Researcher: The target is fumarate hydratase from Pyrodictium sp.: MRVETPVDRLDLRAGDIVYLDNIVFTARDRTLRMILEQGAPLELRGLAMYHCGPLIVSVGGGWRVLSAGPTTSVRFARETVEVVCRYGVKLVVGKGGLAGWGERLAECGAAYLVFPGGAGSLAAEKIAGVVKVFWLDVLGPTEALWVFRVRDFGPLIVAVGTDGSCLRPSLC

The starting minibinder is: ANIEDEMERKVIRVMERYKKALEKGDDGDDTDELLDEAEEVKEELERLLETSDDEEIQEMLETWVEFMEAMMDRLRRLRA

Co-folded model of the target and the binder:
């Protein structure tokens, strides 16, 4: 299944395979805390949250993404749910499980997807460019909110479907 | 390419074939072939787990084993 963000209605079931097009934004624990404390710096409704601290270098007047593998999602699963439900995020992409928080995501109409791209260079190949960055000077490059343009970003496997289905207990 | 990159590519290949299998439905011989490939990849991942002493790599390999098992379970249901 191909999903172009922002997406209005999303119907995914555990075990579905997804590729993302258009927009994803990055978030880790400090990113999520900043969103909860200061508000979202852009419209998040219908977007995909990518649990990622990318390695990015400044090149001339732009950015080059060297590495963009997922980070371990369980570390900030609760904050993720709060942002998703408050701001209407539709997809969360990460690594590992959510310590049981996945059901709450599904209740807000979102899905949790796992990206097997542990070597960050393969994920970076699916990033066509950087659209924008927020909080770079405050949070630093690993924790800043990066907005990526993506094409064929995946494969992603649905661990928690929008229907509340669970692929395996360890991932939910 | 290091061994982690090579294994990642094999995992992704199985995932892409699995996606096609779900879209087509049960196609007997193709599904059996994919189950065999998934099992081979799973066994290779399990061998790497036995020799890895890096926690982050171990977590990654364990996750990939879980992917293989989940996809194999679903493919077996298609065959039933």
């Amino acid at each position: 299944m191909r999903v172009e963000t922002p997406v209005d209605r999303l119907d995914l079931r555990a075990g579905d395979i997804v590729y993302l097009d258009n927009i994803v934004f990055t978030a880790r624990d400090r990113t999520l805390r900043m969103i909860l404390e200061q508000g979202a710096p852009l419209e998040l409704r219908g977007l995909a949250m990518y649990h990622c601290g990318p390695l990015i270098v400044s090149v001339g007047g732009g950015w080059r993404v060297l590495s963009a593998g997922p980070t371990t999602s369980v570390r900030f699963a609760r904050e993720t749910v709060e942002v998703v439900c408050r701001y209407g995020v539709k997809l969360v992409v990460g690594k590992g499980g959510l310590a049981g928080w996945g059901e709450r995501l599904a209740e807000c109409g979102a899905a949790y997807l796992v990206f097997p791209g542990g070597a960050g260079s393969l994920a970076a190949e699916k990033i066509a460019g950087v659209v924008k960055v927020f909080w770079l000077d405050v949070l630093g490059p690993t924790e800043a909110l990066w907005v990526f343009r993506v094409r064929d970003f995946g494969p992603l496997i649905v661990a928690v479907g929008t229907d509340g289905s669970c692929l395996r207990p360890s991932l939910c | 390419a290091n061994i982690e990159d090579e294994m990642e590519r094999k995992v992704i290949r199985v995932m892409e074939r699995y996606k096609k299998a779900l879209e087509k439905g049960d196609d007997g011989d193709d599904t059996d072939e994919l189950l065999d490939e998934a099992e081979e990849v799973k066994e290779e991942l399990e061998r790497l787990l036995e020799t890895s002493d890096d926690e982050e790599i171990q977590e990654m390999l364990e996750t990939w084993v879980e992917f293989m098992e989940a996809m194999m379970d679903r493919l077996r249901r298609l065959r039933a």

Modeller: All structures and binding effects here are model predictions, so experiments might show something different.

Researcher: Before I put E69→L on the order sheet, does it hurt binding?

Modeller: No, it is predicted to help, and it becomes the working design. On the binder's third helix, E69 forms a salt bridge with target R168, whereas leucine packs against that arginine, whose long side chain offers nonpolar surface as well as charge. Binder I12 also gains contact with target L122.

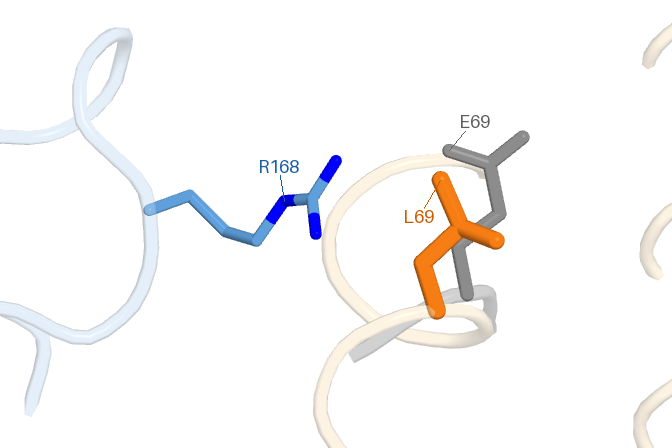
E69→L beside target R168, with the old side chain gray, the new one orange and target residues blue. These views use one predicted model apiece and draw its polar contacts as dashes; the text follows the consensus of the predictions, so the two can differ.

Researcher: How should T63→N rank against the working design?

Modeller: Far below it in predicted binding. T63, on the third helix, only grazes target G96 and V114, yet with asparagine there is no reliable bound structure. Such light contacts don't explain the drop.

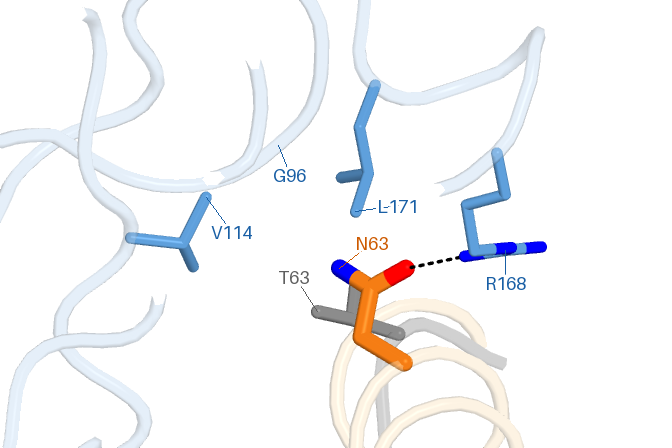
T63→N with target G96, V114, R168 and L171.

Researcher: Is binding better after E23→Y + E66→K, or not?

Modeller: It is predicted to be much worse, with no trustworthy placement of the binder. Binder E23 hardly reaches target M1, but E66 makes a salt bridge with target R168 and a hydrogen bond with S170. Lysine might repel that arginine, though neither replacement is seen alone.

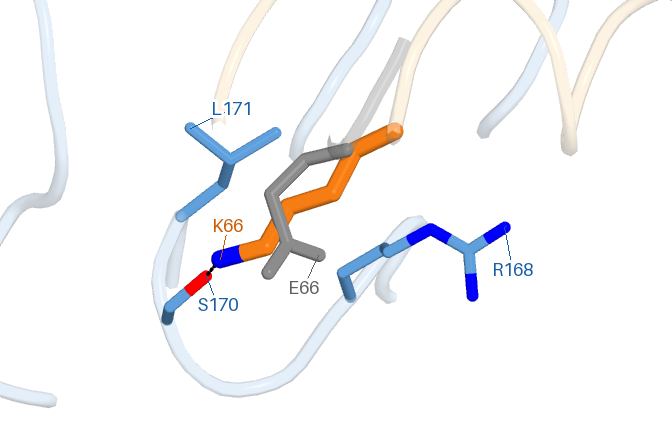
E66→K with target R168, S170 and L171.

Researcher: Before I order D5→E + M60→D, does it cost any binding?

Modeller: No, predicted binding improves, and both are carried forward. On the first helix, the longer E5 reaches target A119, where D5 has no lasting contact. On the third, M60 merely brushes target G118, while D60 forms a salt bridge with K95. Binder E8 also gains target P116, and I12 loses L122. The new charge pair is a plausible contributor, but the replacements share the credit.

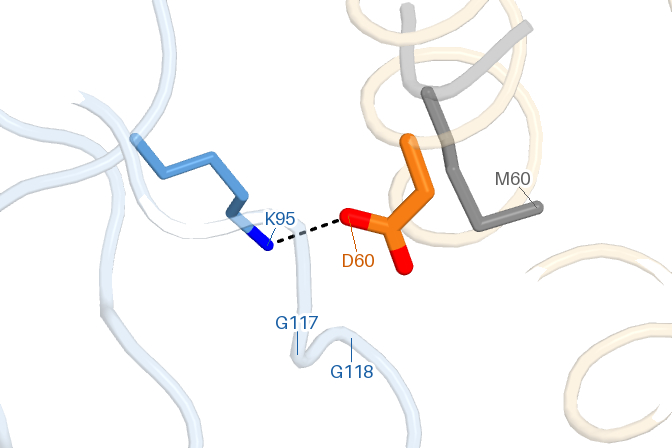
M60→D with target K95, G117 and G118.

Researcher: Where does K24→N + A70→I rank?

Modeller: Below the working design in the predictions. Neither residue at binder position 24 holds a target contact. I70, on the third helix, rests against target L167 and R168 as alanine does. Elsewhere, binder E8 loses target P116, L69 loses R168, and Y18 loses its hydrogen bond to the G15 backbone.

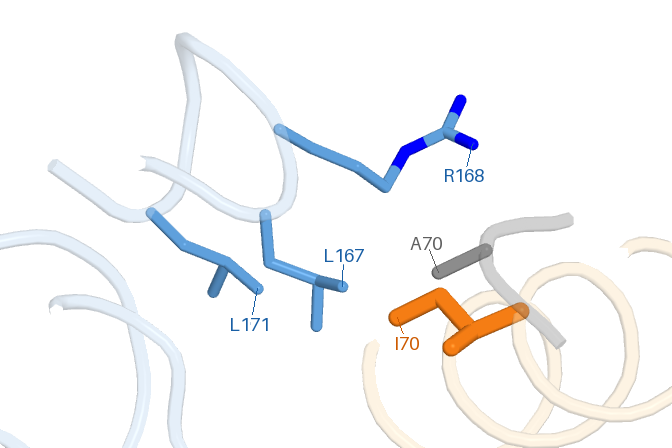
A70→I with target L167, R168 and L171.

Researcher: Is binding better after A70→I alone?

Modeller: No, it is predicted to be worse. Isoleucine keeps target L167 but loses R168. Binder E8 gains target A119, but E8 and I12 both lose P116, and the Y18 hydrogen bond goes again. I infer that the branched side chain is too bulky here and shifts the binder, disturbing its first helix.

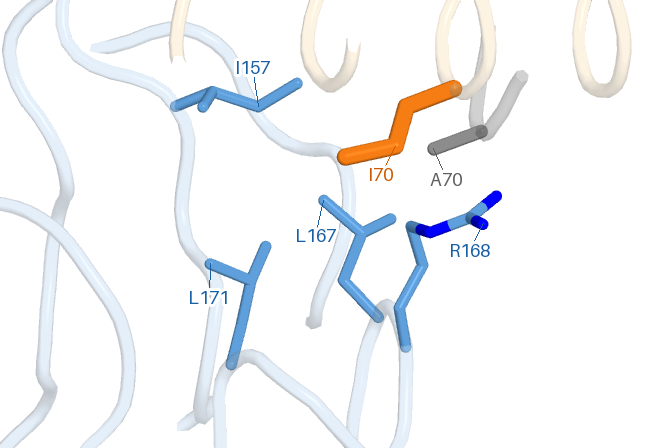
A70→I with target I157, L167, R168 and L171.

Researcher: Would T51→A + T63→N + A70→I hurt binding if I ordered it?

Modeller: Yes, predicted binding suffers badly. Binder position 51, on the second helix, stays out of contact. N63 skims target K95, F115 and P116, and I70 touches L167 and R168. The first helix changes as it does with A70→I alone, and a new salt bridge from binder R9 to target E125 doesn't rescue the variant.

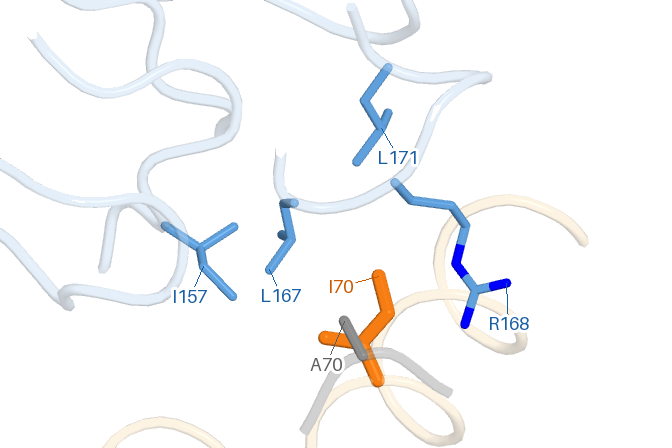
A70→I in the combined variant, with target I157, L167, R168 and L171.

Researcher: How does D60→E + R74→K rank against the working design?

Modeller: Far below it, as modelled, and the binding arrangement becomes uncertain. Binder D60 pairs with target K95, and R74 hydrogen-bonds to the backbone of target A14. Both replacements preserve charge, so reach or shape may matter at one or both positions.

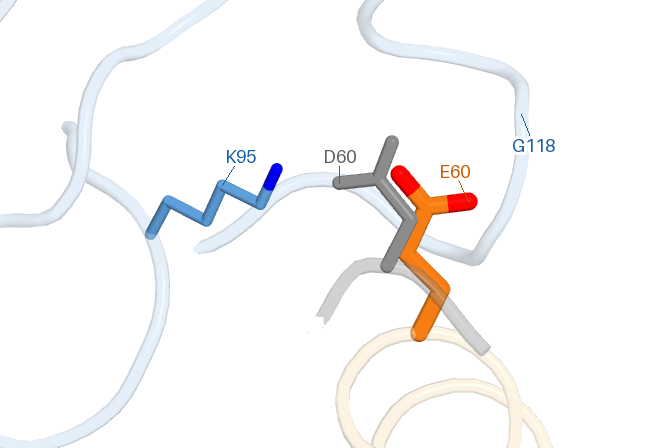
D60→E with target K95 and G118.

Researcher: Is binding better after V11→T + L69→Q?

Modeller: No, the prediction is far worse, without a dependable complex. Binder V11 lies at the fringe of target P116, and L69 leans on R168. Both become more polar, which could weaken packing against the target or within the binder, but I can't separate their effects.

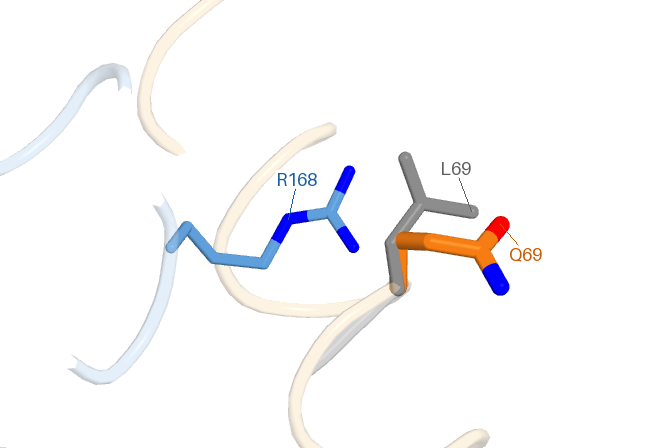
L69→Q beside target R168, with the variant laid onto the earlier design's pose.

Researcher: Before E4→Y goes on the order sheet, does it hurt?

Modeller: No, it is predicted to be essentially neutral, and the working design keeps E4. Near the start of the first helix, either residue only brushes target G118 and A119, so the ring apparently finds little to grip.

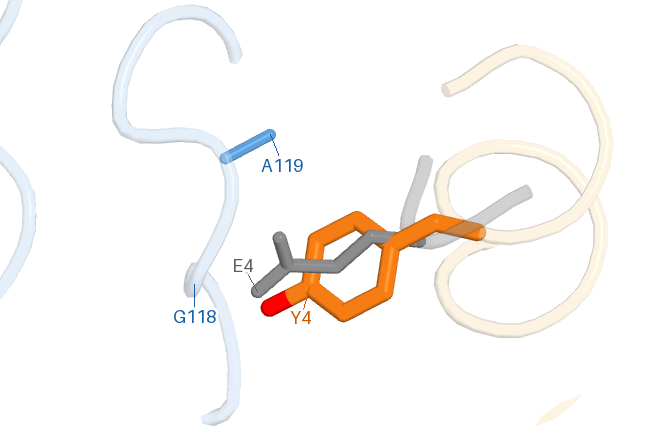
E4→Y with target G118 and A119.

Researcher: How should I rank I12→V + T63→N?

Modeller: Above the working design in predicted binding, so both are adopted. Binder I12 contacts target P116 and P155, while the smaller valine keeps only P155. N63 lightly touches target K95, G96 and L171, where threonine grazes G96 and V114. These contacts don't explain the gain. Given its earlier results, asparagine's effect seems to depend on the surrounding sequence, and valine is never seen alone.

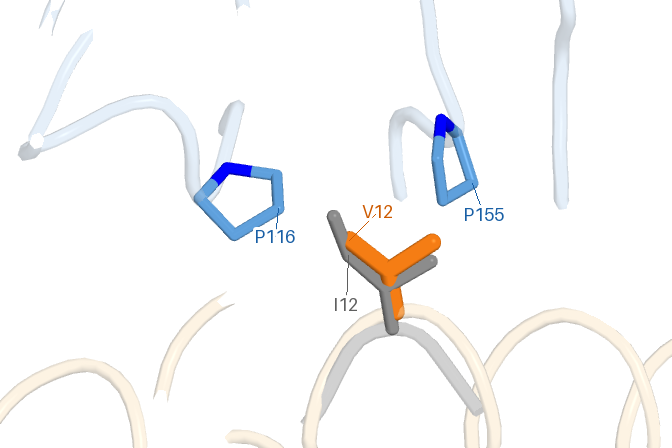
I12→V with target P116 and P155.

Researcher: Does E62→Q give better binding, or not?

Modeller: It gives much worse predicted binding. E62, on the third helix, has no persistent target contact, while glutamine settles against target R168, so the contacts don't account for the loss. Perhaps the negative charge helps near that arginine even without touching it.

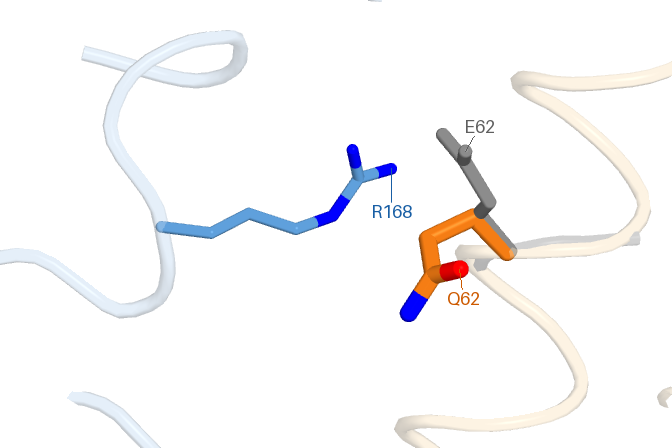
E62→Q beside target R168, with the old binder laid onto the new pose.

Researcher: Before I order E5→N + L69→F + A70→K, does binding suffer?

Modeller: Yes, severely in the predictions, which leave the binder's position unresolved. Binder E5 only skims target A119 and S121, but L69 and A70 both sit against R168, with A70 also on L167. Extra bulk and a positive charge could suit that spot poorly, though no single replacement can be blamed.

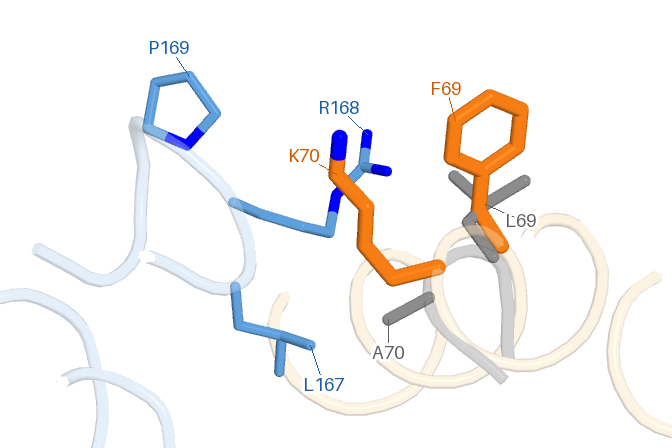
A70→K and L69→F with target L167, R168 and P169, the variant laid onto the earlier design's pose.

Researcher: Where should F67→Y + M71→K rank?

Modeller: Far below the working design, with no convincing complex predicted. On the third helix, F67 covers target V114, P116 and I157, and M71 just reaches I157. Burying a hydroxyl or a charge against this nonpolar patch is probably costly, and either could be responsible.

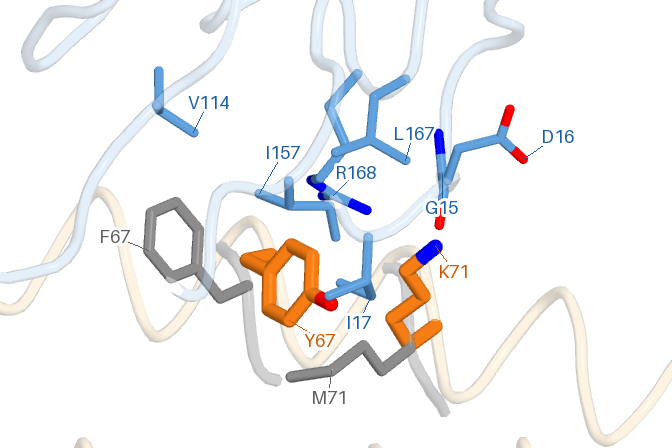
F67→Y and M71→K near target V114, I157 and L167, with the variant laid onto the earlier design's pose.

Researcher: Is binding better after W64→Q?

Modeller: No, it is computed to be far worse. Binder W64 both lies against target P116 and hydrogen-bonds to its backbone. Glutamine keeps the bond but packs against G117 instead, and binder M15 loses target I157. That suggests the broad ring matters, since the hydrogen bond alone is not enough.

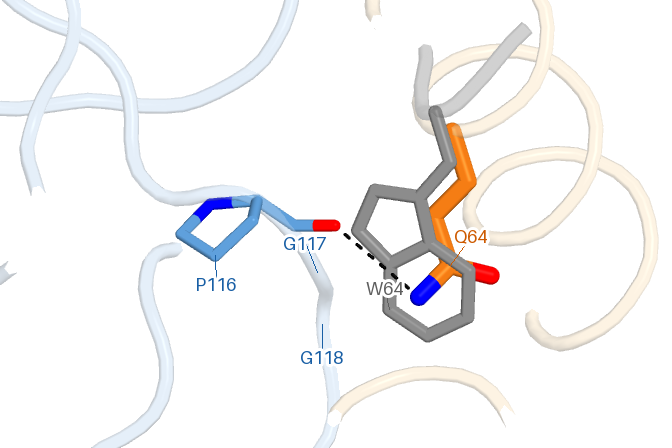
W64→Q with target P116, G117 and G118.

Researcher: Before I put I3→L + K19→E + F67→I on the order sheet, does it hurt binding?

Modeller: No, it is predicted to help greatly, and all are kept. Binder position 3 stays out of contact. On the first helix, K19 rests on target I17 and Y19, whereas E19 keeps I17 and hydrogen-bonds to the M1 backbone. I67 covers the same nonpolar patch as phenylalanine, so an aromatic ring appears unnecessary there.

Elsewhere, binder E59 gains a salt bridge with target R75, E4 packs against A119 and N63 against K95, while binder E16 loses its hydrogen bond to target Y19. The binder may sit more snugly, but I can't assign the gain to one replacement.

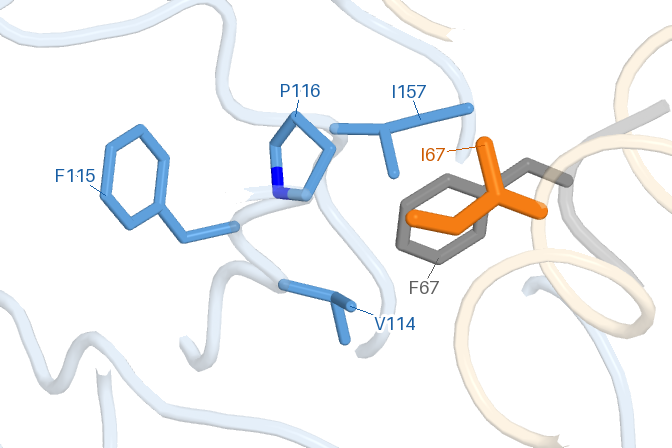
F67→I with target V114, F115, P116 and I157.

Researcher: Which design is best overall?

Modeller: That last variant, with a confidently modelled interface and predicted binding far better than the start. It carries I3→L + D5→E + I12→V + K19→E + M60→D + T63→N + F67→I + E69→L.

Its sequence is: ANLEEEMERKVVRVMERYEKALEKGDDGDDTDELLDEAEEVKEELERLLETSDDEEIQEDLENWVEIMLAMMDRLRRLRA

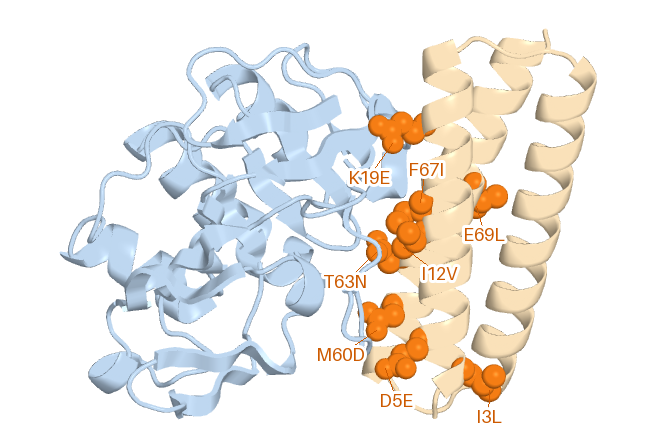
The final complex, with the target pale blue, the binder pale orange and side chains that differ from the start as orange spheres.

Researcher: What does this target want from a binder?

Modeller: The predictions favor a nonpolar center, with binder V12, M15, W64 and I67 covering the target patch formed by V114, P116, P155 and I157. Around it, they favor acidic residues facing the target's positive charges: E59 at R75, D60 at K95, and E66 and D73 at R168. Leucine at 69 and a small alanine at 70 complete the packing around R168. Binder E8, Y18, E19, N63 and R74 hydrogen-bond to the target's backbone, although N63 is favored only in combination.

The predictions argue against isoleucine at binder position 70, or glutamine in place of W64 or E62. Less certainly, because those replacements come in groups, they disfavor lysine near target R168, polar groups at binder positions 67 and 71, and even charge-preserving swaps at 60 and 74.